# A minibinder for a bacterial AraC family transcriptional regulator

Target, a bacterial AraC family transcriptional regulator: MERKVRWRKQTLRLKDNHTWKAPPGYNVFVLDRGAVRFNFPKDWVTVPASDCVALYDRRPPNDNCRLAVSYLRLPPMDWTGLPLDELIASVIEGDQRRILARGDIIKADRADLELAWREIRFQDPSENCEAFSRIALARWANLQALITFDFWARDAAWLESVWDEVMRTVELGRFVSDPTAGDTLH

Starting binder: MSSLTVGGLTVRVDPVAVINDDLVTIFVPDDDDDEEEVEEDDGTPEYYRDLILRLLRRSQDYIDS

Backbone model:
Amino acid sequence: MERKVRWRKQTLRLKDNHTWKAPPGYNVFVLDRGAVRFNFPKDWVTVPASDCVALYDRRPPNDNCRLAVSYLRLPPMDWTGLPLDELIASVIEGDQRRILARGDIIKADRADLELAWREIRFQDPSENCEAFSRIALARWANLQALITFDFWARDAAWLESVWDEVMRTVELGRFVSDPTAGDTLH
Amino acid sequence: MSSLTVGGLTVRVDPVAVINDDLVTIFVPDDDDDEEEVEEDDGTPEYYRDLILRLLRRSQDYIDS
């Protein structure tokens, strides 16, 4: 049983000297004023919910895939004792789906945050076809983001560039005070 | 309803902003999502590991319909 939270939206014009940028065909997603940000495709549909923000290629129920994001504010302590790859392994171990294959855990080589992700391929019995589910965890300071990407195997070829752009551009803790301006100078 | 909070860890999903060309669209929830956090700061990394795993597993349901 999923519950949809009702949401208000407001659209504002960016300032002429704003610092936001994205390549052609992409928008910038920003969660909680910059706790999480990344690029995602233009024309995708944003659907906030109680446990994630979903980004669909088309308005449900006509969607083919879902990119979902949420984050945790952890207590301020030393989190190096809990590596992201161990968390990913444990989450996948508990997965109840009919897993056909488990990809290697990929650790991104980034100096600015810890980022790891893994793909599984599974059989969806209701649609009788194969699907992929990707789970990424990112950590910076006491922020930890979860980004998932679920898609049908038949769509993988055109969705790979989407994932690559999300993983390339994800940033944590880059807060903004004025979303019409972009980055804040201190 | 507090399925978004376990042991003082709360899954955060708002506010949302989307930058599209020269516009920004901001999404803010209508209802009061401000559950008060219960902070228990005598945990160990293993204590928070289990809480984190419970939260992560609850967020994985798109194609499992």

All structures and effects on binding described here were computed, and none was measured experimentally.

## F27L, V28I, D30I and Y62M

These four binder swaps left predicted binding about level with the starting design, which remained the reference. In the second strand, L27 still lay against target W7 and P48, and I28 kept its backbone hydrogen bond to target R8. Loop residue I30 gave up the salt bridge to that arginine. In the helix, M62 traded tyrosine's contacts around target Y56 and R66 for target D51.

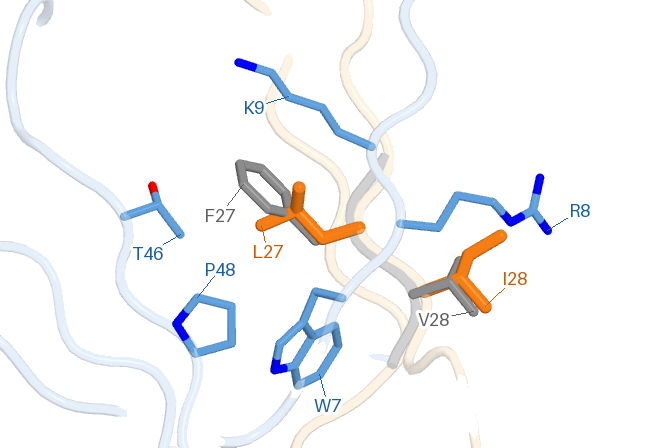
F27L and V28I beside target W7, R8, K9, T46 and P48, with old side chains gray, new ones orange and target residues blue. Here and below, any dashes link polar atoms that lie close in one sampled model; some don't hold up in repeat predictions, and the text doesn't count them.

## D14V, V18A, I19M and N20D

This mutant was predicted to weaken binding greatly. In the binder's first strand, A18 lost target F40, M19 lost both packing and backbone pairing with target V28, and D20 no longer hydrogen-bonded to target K42. Loop residue V14 moved from target W7 to V30 as the pose shifted. Disruption of the strand was a likely cause, though no swap was isolated.

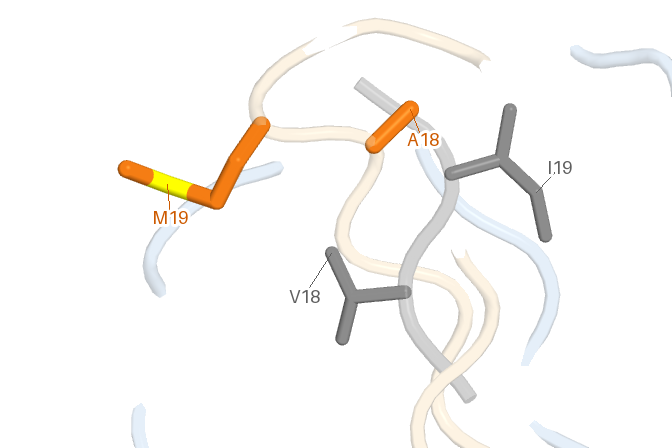
V18A and I19M, with the old binder laid onto the new pose and no target residue near enough to draw.

## D30E

With D30E, expected affinity hardly moved. The longer acid kept the backbone hydrogen bond to target R6 but lost the salt bridge to target R8, suggesting that this charge pair contributed little.

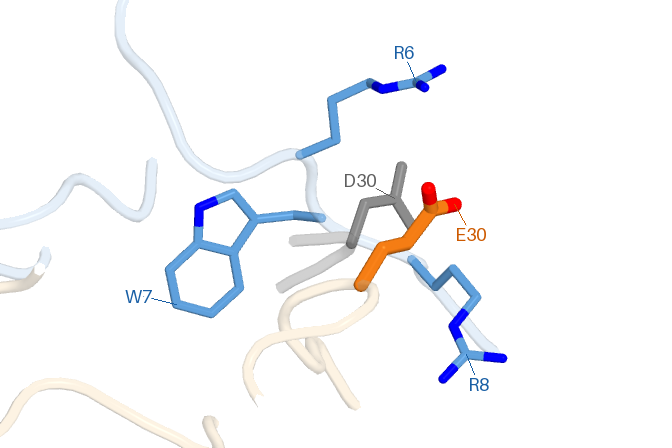
D30E beside target R6, W7 and R8.

## R12Y, Y48F, I63V and D64R

The modelled interface deteriorated with these swaps. Y12 removed a positive charge near target R73, F48 kept tyrosine's packing, and R64 gained a salt bridge to target D63. However, the shorter V63 lost the helix end's hold on a patch including target F122, F151 and W152, which may have outweighed the gains.

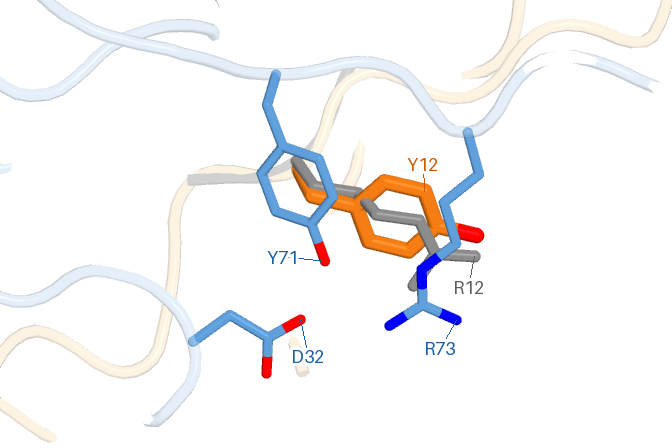
R12Y beside target D32, Y71 and R73.

## V18N, D30H, R57E and Y62F

By the model, this mutant was far less likely to bind. Its placement was too uncertain for new contacts to be read. The swaps put a polar group where V18 had met target F40, removed D30's acid, reversed the charge that had faced target S90's backbone, and deleted the hydroxyl of Y62, previously hydrogen-bonded to target D63. Their effects could not be separated.

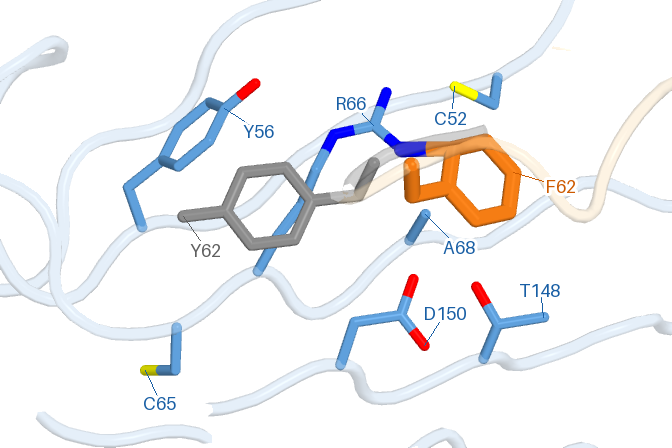
Y62F with target residues including Y56, R66 and D150.

## L23F

L23F made no appreciable difference to predicted binding. The ring rested on target T11 and R13 as leucine had, so this second-strand position seemed to accept extra bulk without benefiting. Nearby, binder D22 lost its salt bridge to target R13.

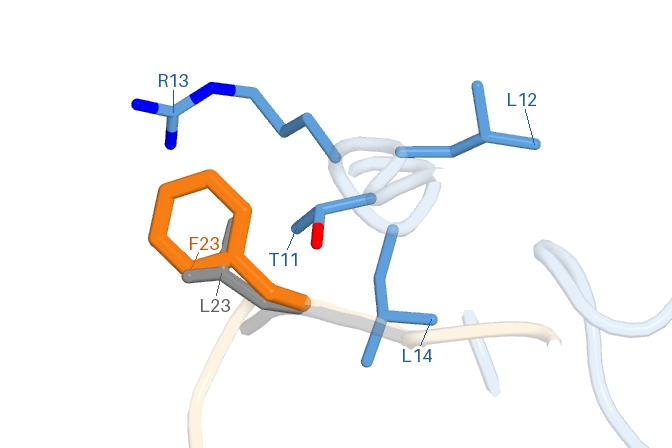
L23F beside target T11, L12, R13 and L14.

## V18M

V18M alone was expected to reduce affinity sharply. Methionine still touched target F40 but reached toward T46 instead of N27, and binder N20 and D30 lost their bonds to target K42 and R8. Together with the alanine- and asparagine-containing mutants, this suggested that the site suited valine's compact, branched, nonpolar shape, which also favors a strand.

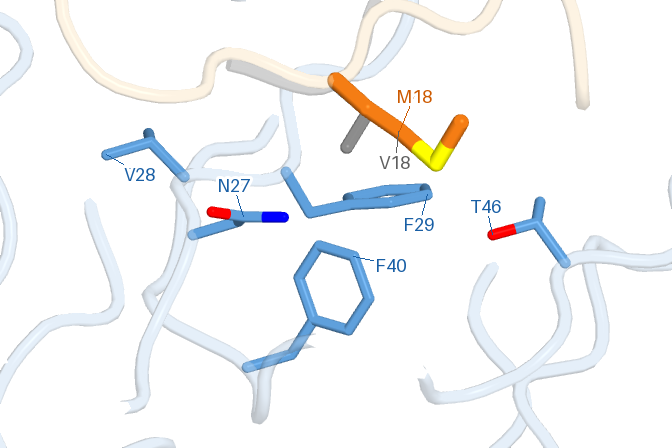
V18M among target N27, V28, F29, F40 and T46.

## F27W

The modelled interface was essentially as good with F27W. Tryptophan covered the same target residues as phenylalanine (W7, K9, T46 and P48), so the larger ring apparently found little more to grip.

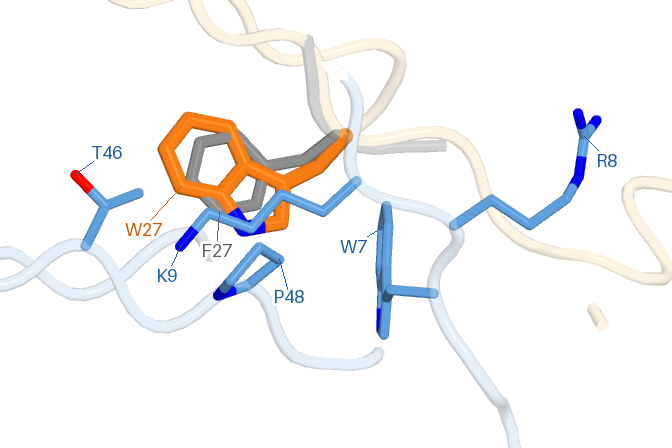
F27W beside target W7, R8, K9, T46 and P48.

## R12Q, F27V, Y48R and S59I

This combination was predicted to strengthen binding and became the reference. Loop residue Q12 removed the like-charge pairing with target R73 and added a hydrogen bond to target Y71, while the smaller V27 still touched target W7 and P48.

The pose shifted, giving the helix new partners. Y48 had lain on target P75, M77 and W79, whereas R48 hydrogen-bonded to target S70, T148 and the backbones of A68 and L146, despite the positive R66 nearby. Position 59, barely engaged as serine, now packed isoleucine against target L74 and W79. A better match of polar and nonpolar surfaces plausibly helped, but no single swap could be credited.

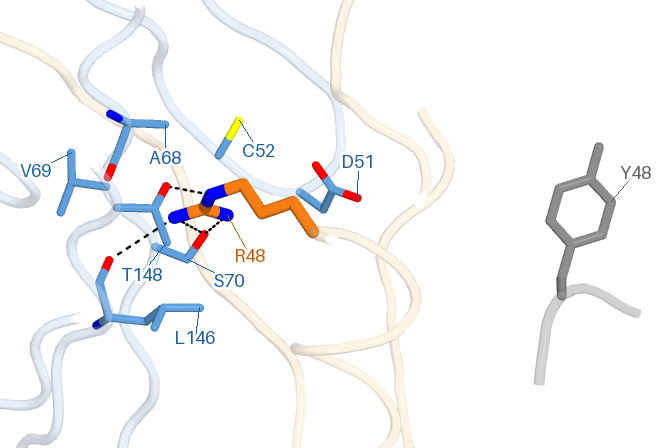
Y48R near target A68, S70, L146 and T148, with the old binder laid onto the new pose.

## D21L, V24L, D31W and R49N

Expected affinity fell below that of the new reference. L21 lost a backbone hydrogen bond to target H18, and W31, like the aspartate before it, only grazed the target. In the second strand, L24 kept its backbone pairing but exchanged packing on target L12, L14 and T180 for P179. The helix's neutral N49 gave up a salt bridge to target D51. Any of these losses could have contributed.

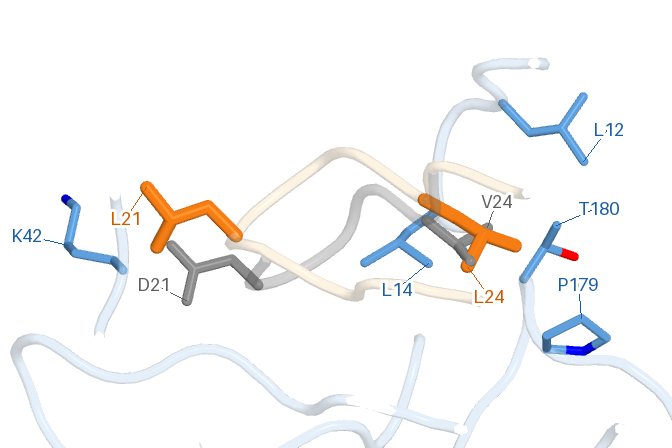
V24L and D21L with target L12, L14, K42, P179 and T180.

## D21W, D22L, E39T and Y62H

These swaps made the modelled interface deteriorate badly, and the pose shifted. W21 kept its backbone bond and T39 replaced a marginal contact, but L22 could not form aspartate's salt bridge to target R13. In the helix, H62 lost target M77 and the hydrogen bonds to the backbones of target D78 and G81, perhaps because histidine lacked tyrosine's reach.

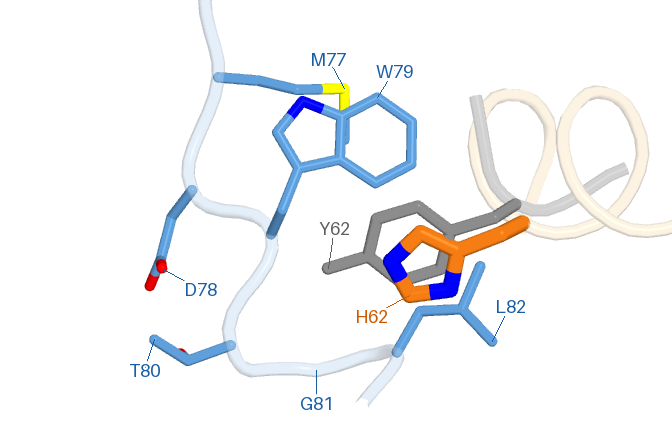
Y62H beside the target loop from M77 to L82.

## L9Y, Q12N, D31N and L55I

This mutant was less likely to bind, by the model. Y9 moved from target L72 to P75, the shorter N12 kept only its backbone hydrogen bond and packing with target Y71, and N31 made no lasting contact. In the helix, I55 retained target V91 and L146 but lost L87 and L137, hinting that leucine's shape fitted this nonpolar patch better.

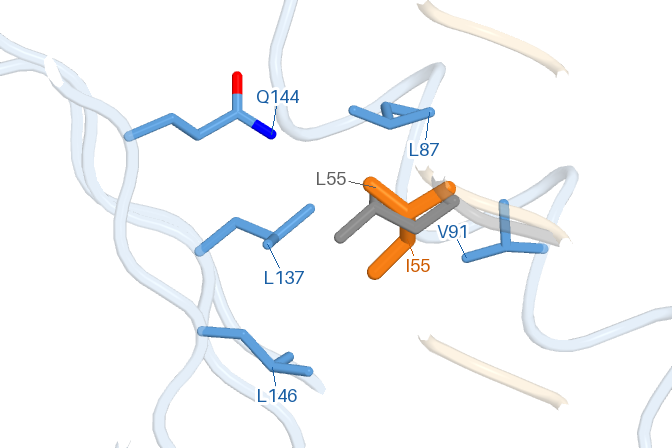
L55I among target L87, V91, L137, Q144 and L146.

## P29A

P29A was expected to enhance affinity and was carried forward into the reference. Just past the second strand, alanine touched target W7 as proline had, while binder E40 gained contact with the same tryptophan. Releasing proline's backbone constraint may have let the acidic loop settle, though the contacts explained little.

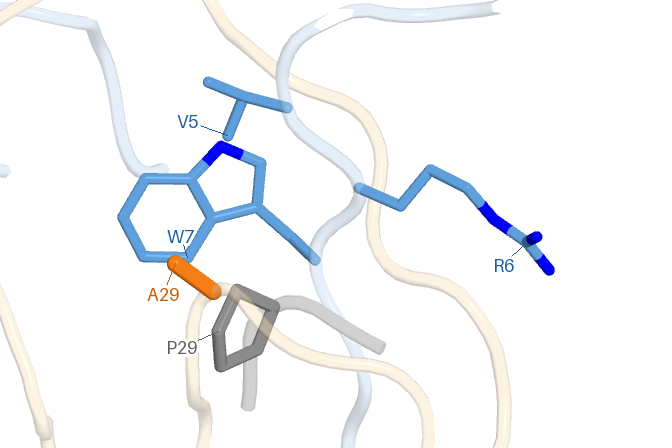
P29A beside target V5, R6 and W7.

## I26Q, E35D, T44K and R49Q

Predicted binding weakened with this set. Q26 preserved strand pairing with target Q10, but the shorter D35 withdrew from target R8, K9 and Q10, and binder E36 lost its backbone bond to target K9. K44 lost threonine's hydrogen bond to target R66, and Q49 lost the salt bridge to target D51. The cost may have been shared among them.

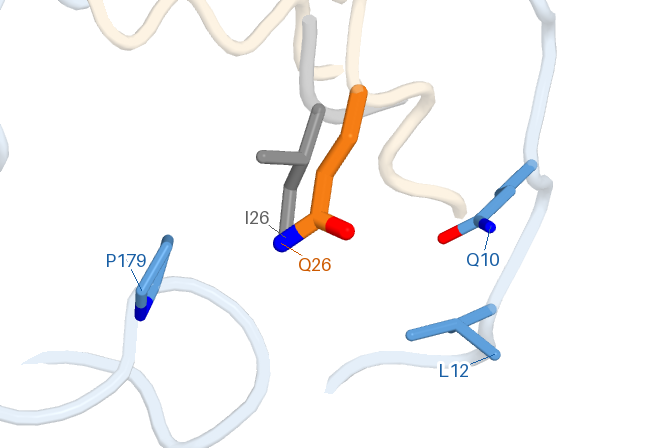
I26Q beside target Q10, L12 and P179.

## E37D

E37D left expected affinity about where it was. The shortened loop residue lost its salt bridges to target R6 and R8, again suggesting that charge pairs at this edge were dispensable.

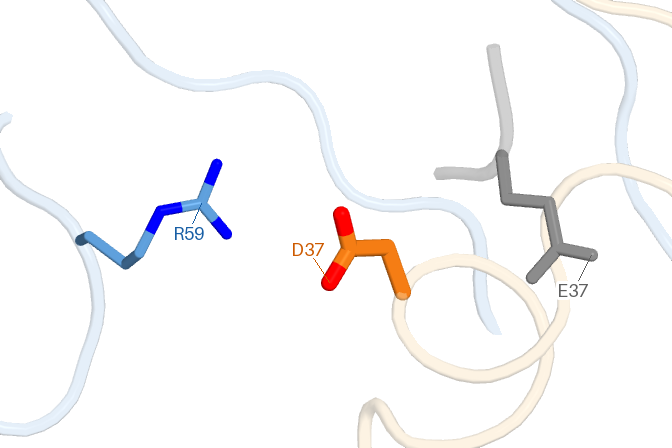
E37D with target R59, the old binder laid onto the new pose.

## R58Y

The modelled interface neither improved nor deteriorated appreciably with R58Y. This helix position had touched target L87, and tyrosine added target L82 and a hydrogen bond to S90. Lost contacts at binder E35 and E37 may have offset that gain.

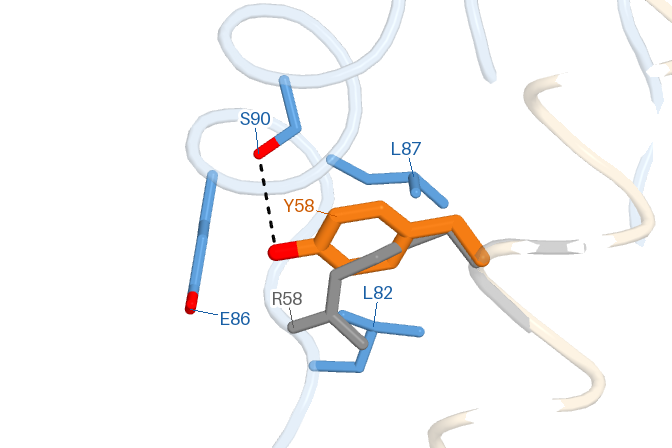
R58Y beside target L82, E86, L87 and S90.

## D21N, L23V, A29R and D32Y

Predicted binding was little changed by these swaps, and the reference stood. N21 replaced a salt bridge to target K42 with a hydrogen bond, V23 stayed on target T11, and R29 stayed on target W7. Binder Y32 made no stable contact where aspartate had barely made one.

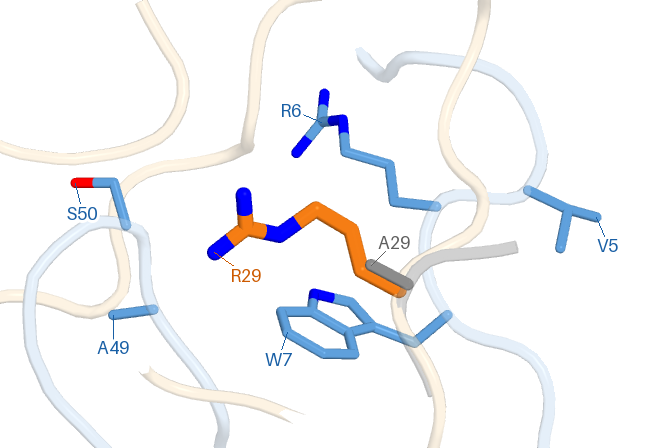
A29R beside target V5, R6, W7, A49 and S50.

## The final design

The best design carried R12Q, F27V, P29A, Y48R and S59I. Its interface was confidently modelled, and it was predicted to bind far better than the start.

Final binder: MSSLTVGGLTVQVDPVAVINDDLVTIVVADDDDDEEEVEEDDGTPEYRRDLILRLLRRIQDYIDS

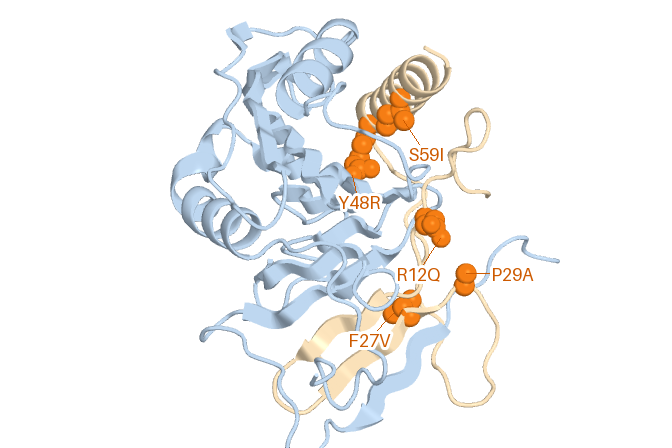
The final complex, with the target pale blue, the binder pale orange and changed side chains as orange spheres.

## What the target wants

The predictions favored two binder strands paired with the target's backbone, the first at target V28 and V30 and the second along target R8 to L12. Valine at binder position 18, against target F40, was the clearest side-chain preference, with I19, N20 and V24 also retained. Alanine was preferred to proline at 29.

Along the helix, the favored pose placed L55 on target L87, V91, L137 and L146, I59 on target L74 and W79, and Y62 on the target's M77 to L82 loop. R48 supplied hydrogen bonds around target S70 and T148, and R49 paired with target D51. Outside the helix, neutral Q12 bonded to target Y71. Support for these choices came from combined swaps.

The predictions argued against replacing V18 and, less directly, against disturbing its strand, shortening Q12 or Y62, or neutralizing R49. Extra bulk at 23, 27 or 58 brought no predicted gain, and the salt bridges from 30 and 37 appeared optional.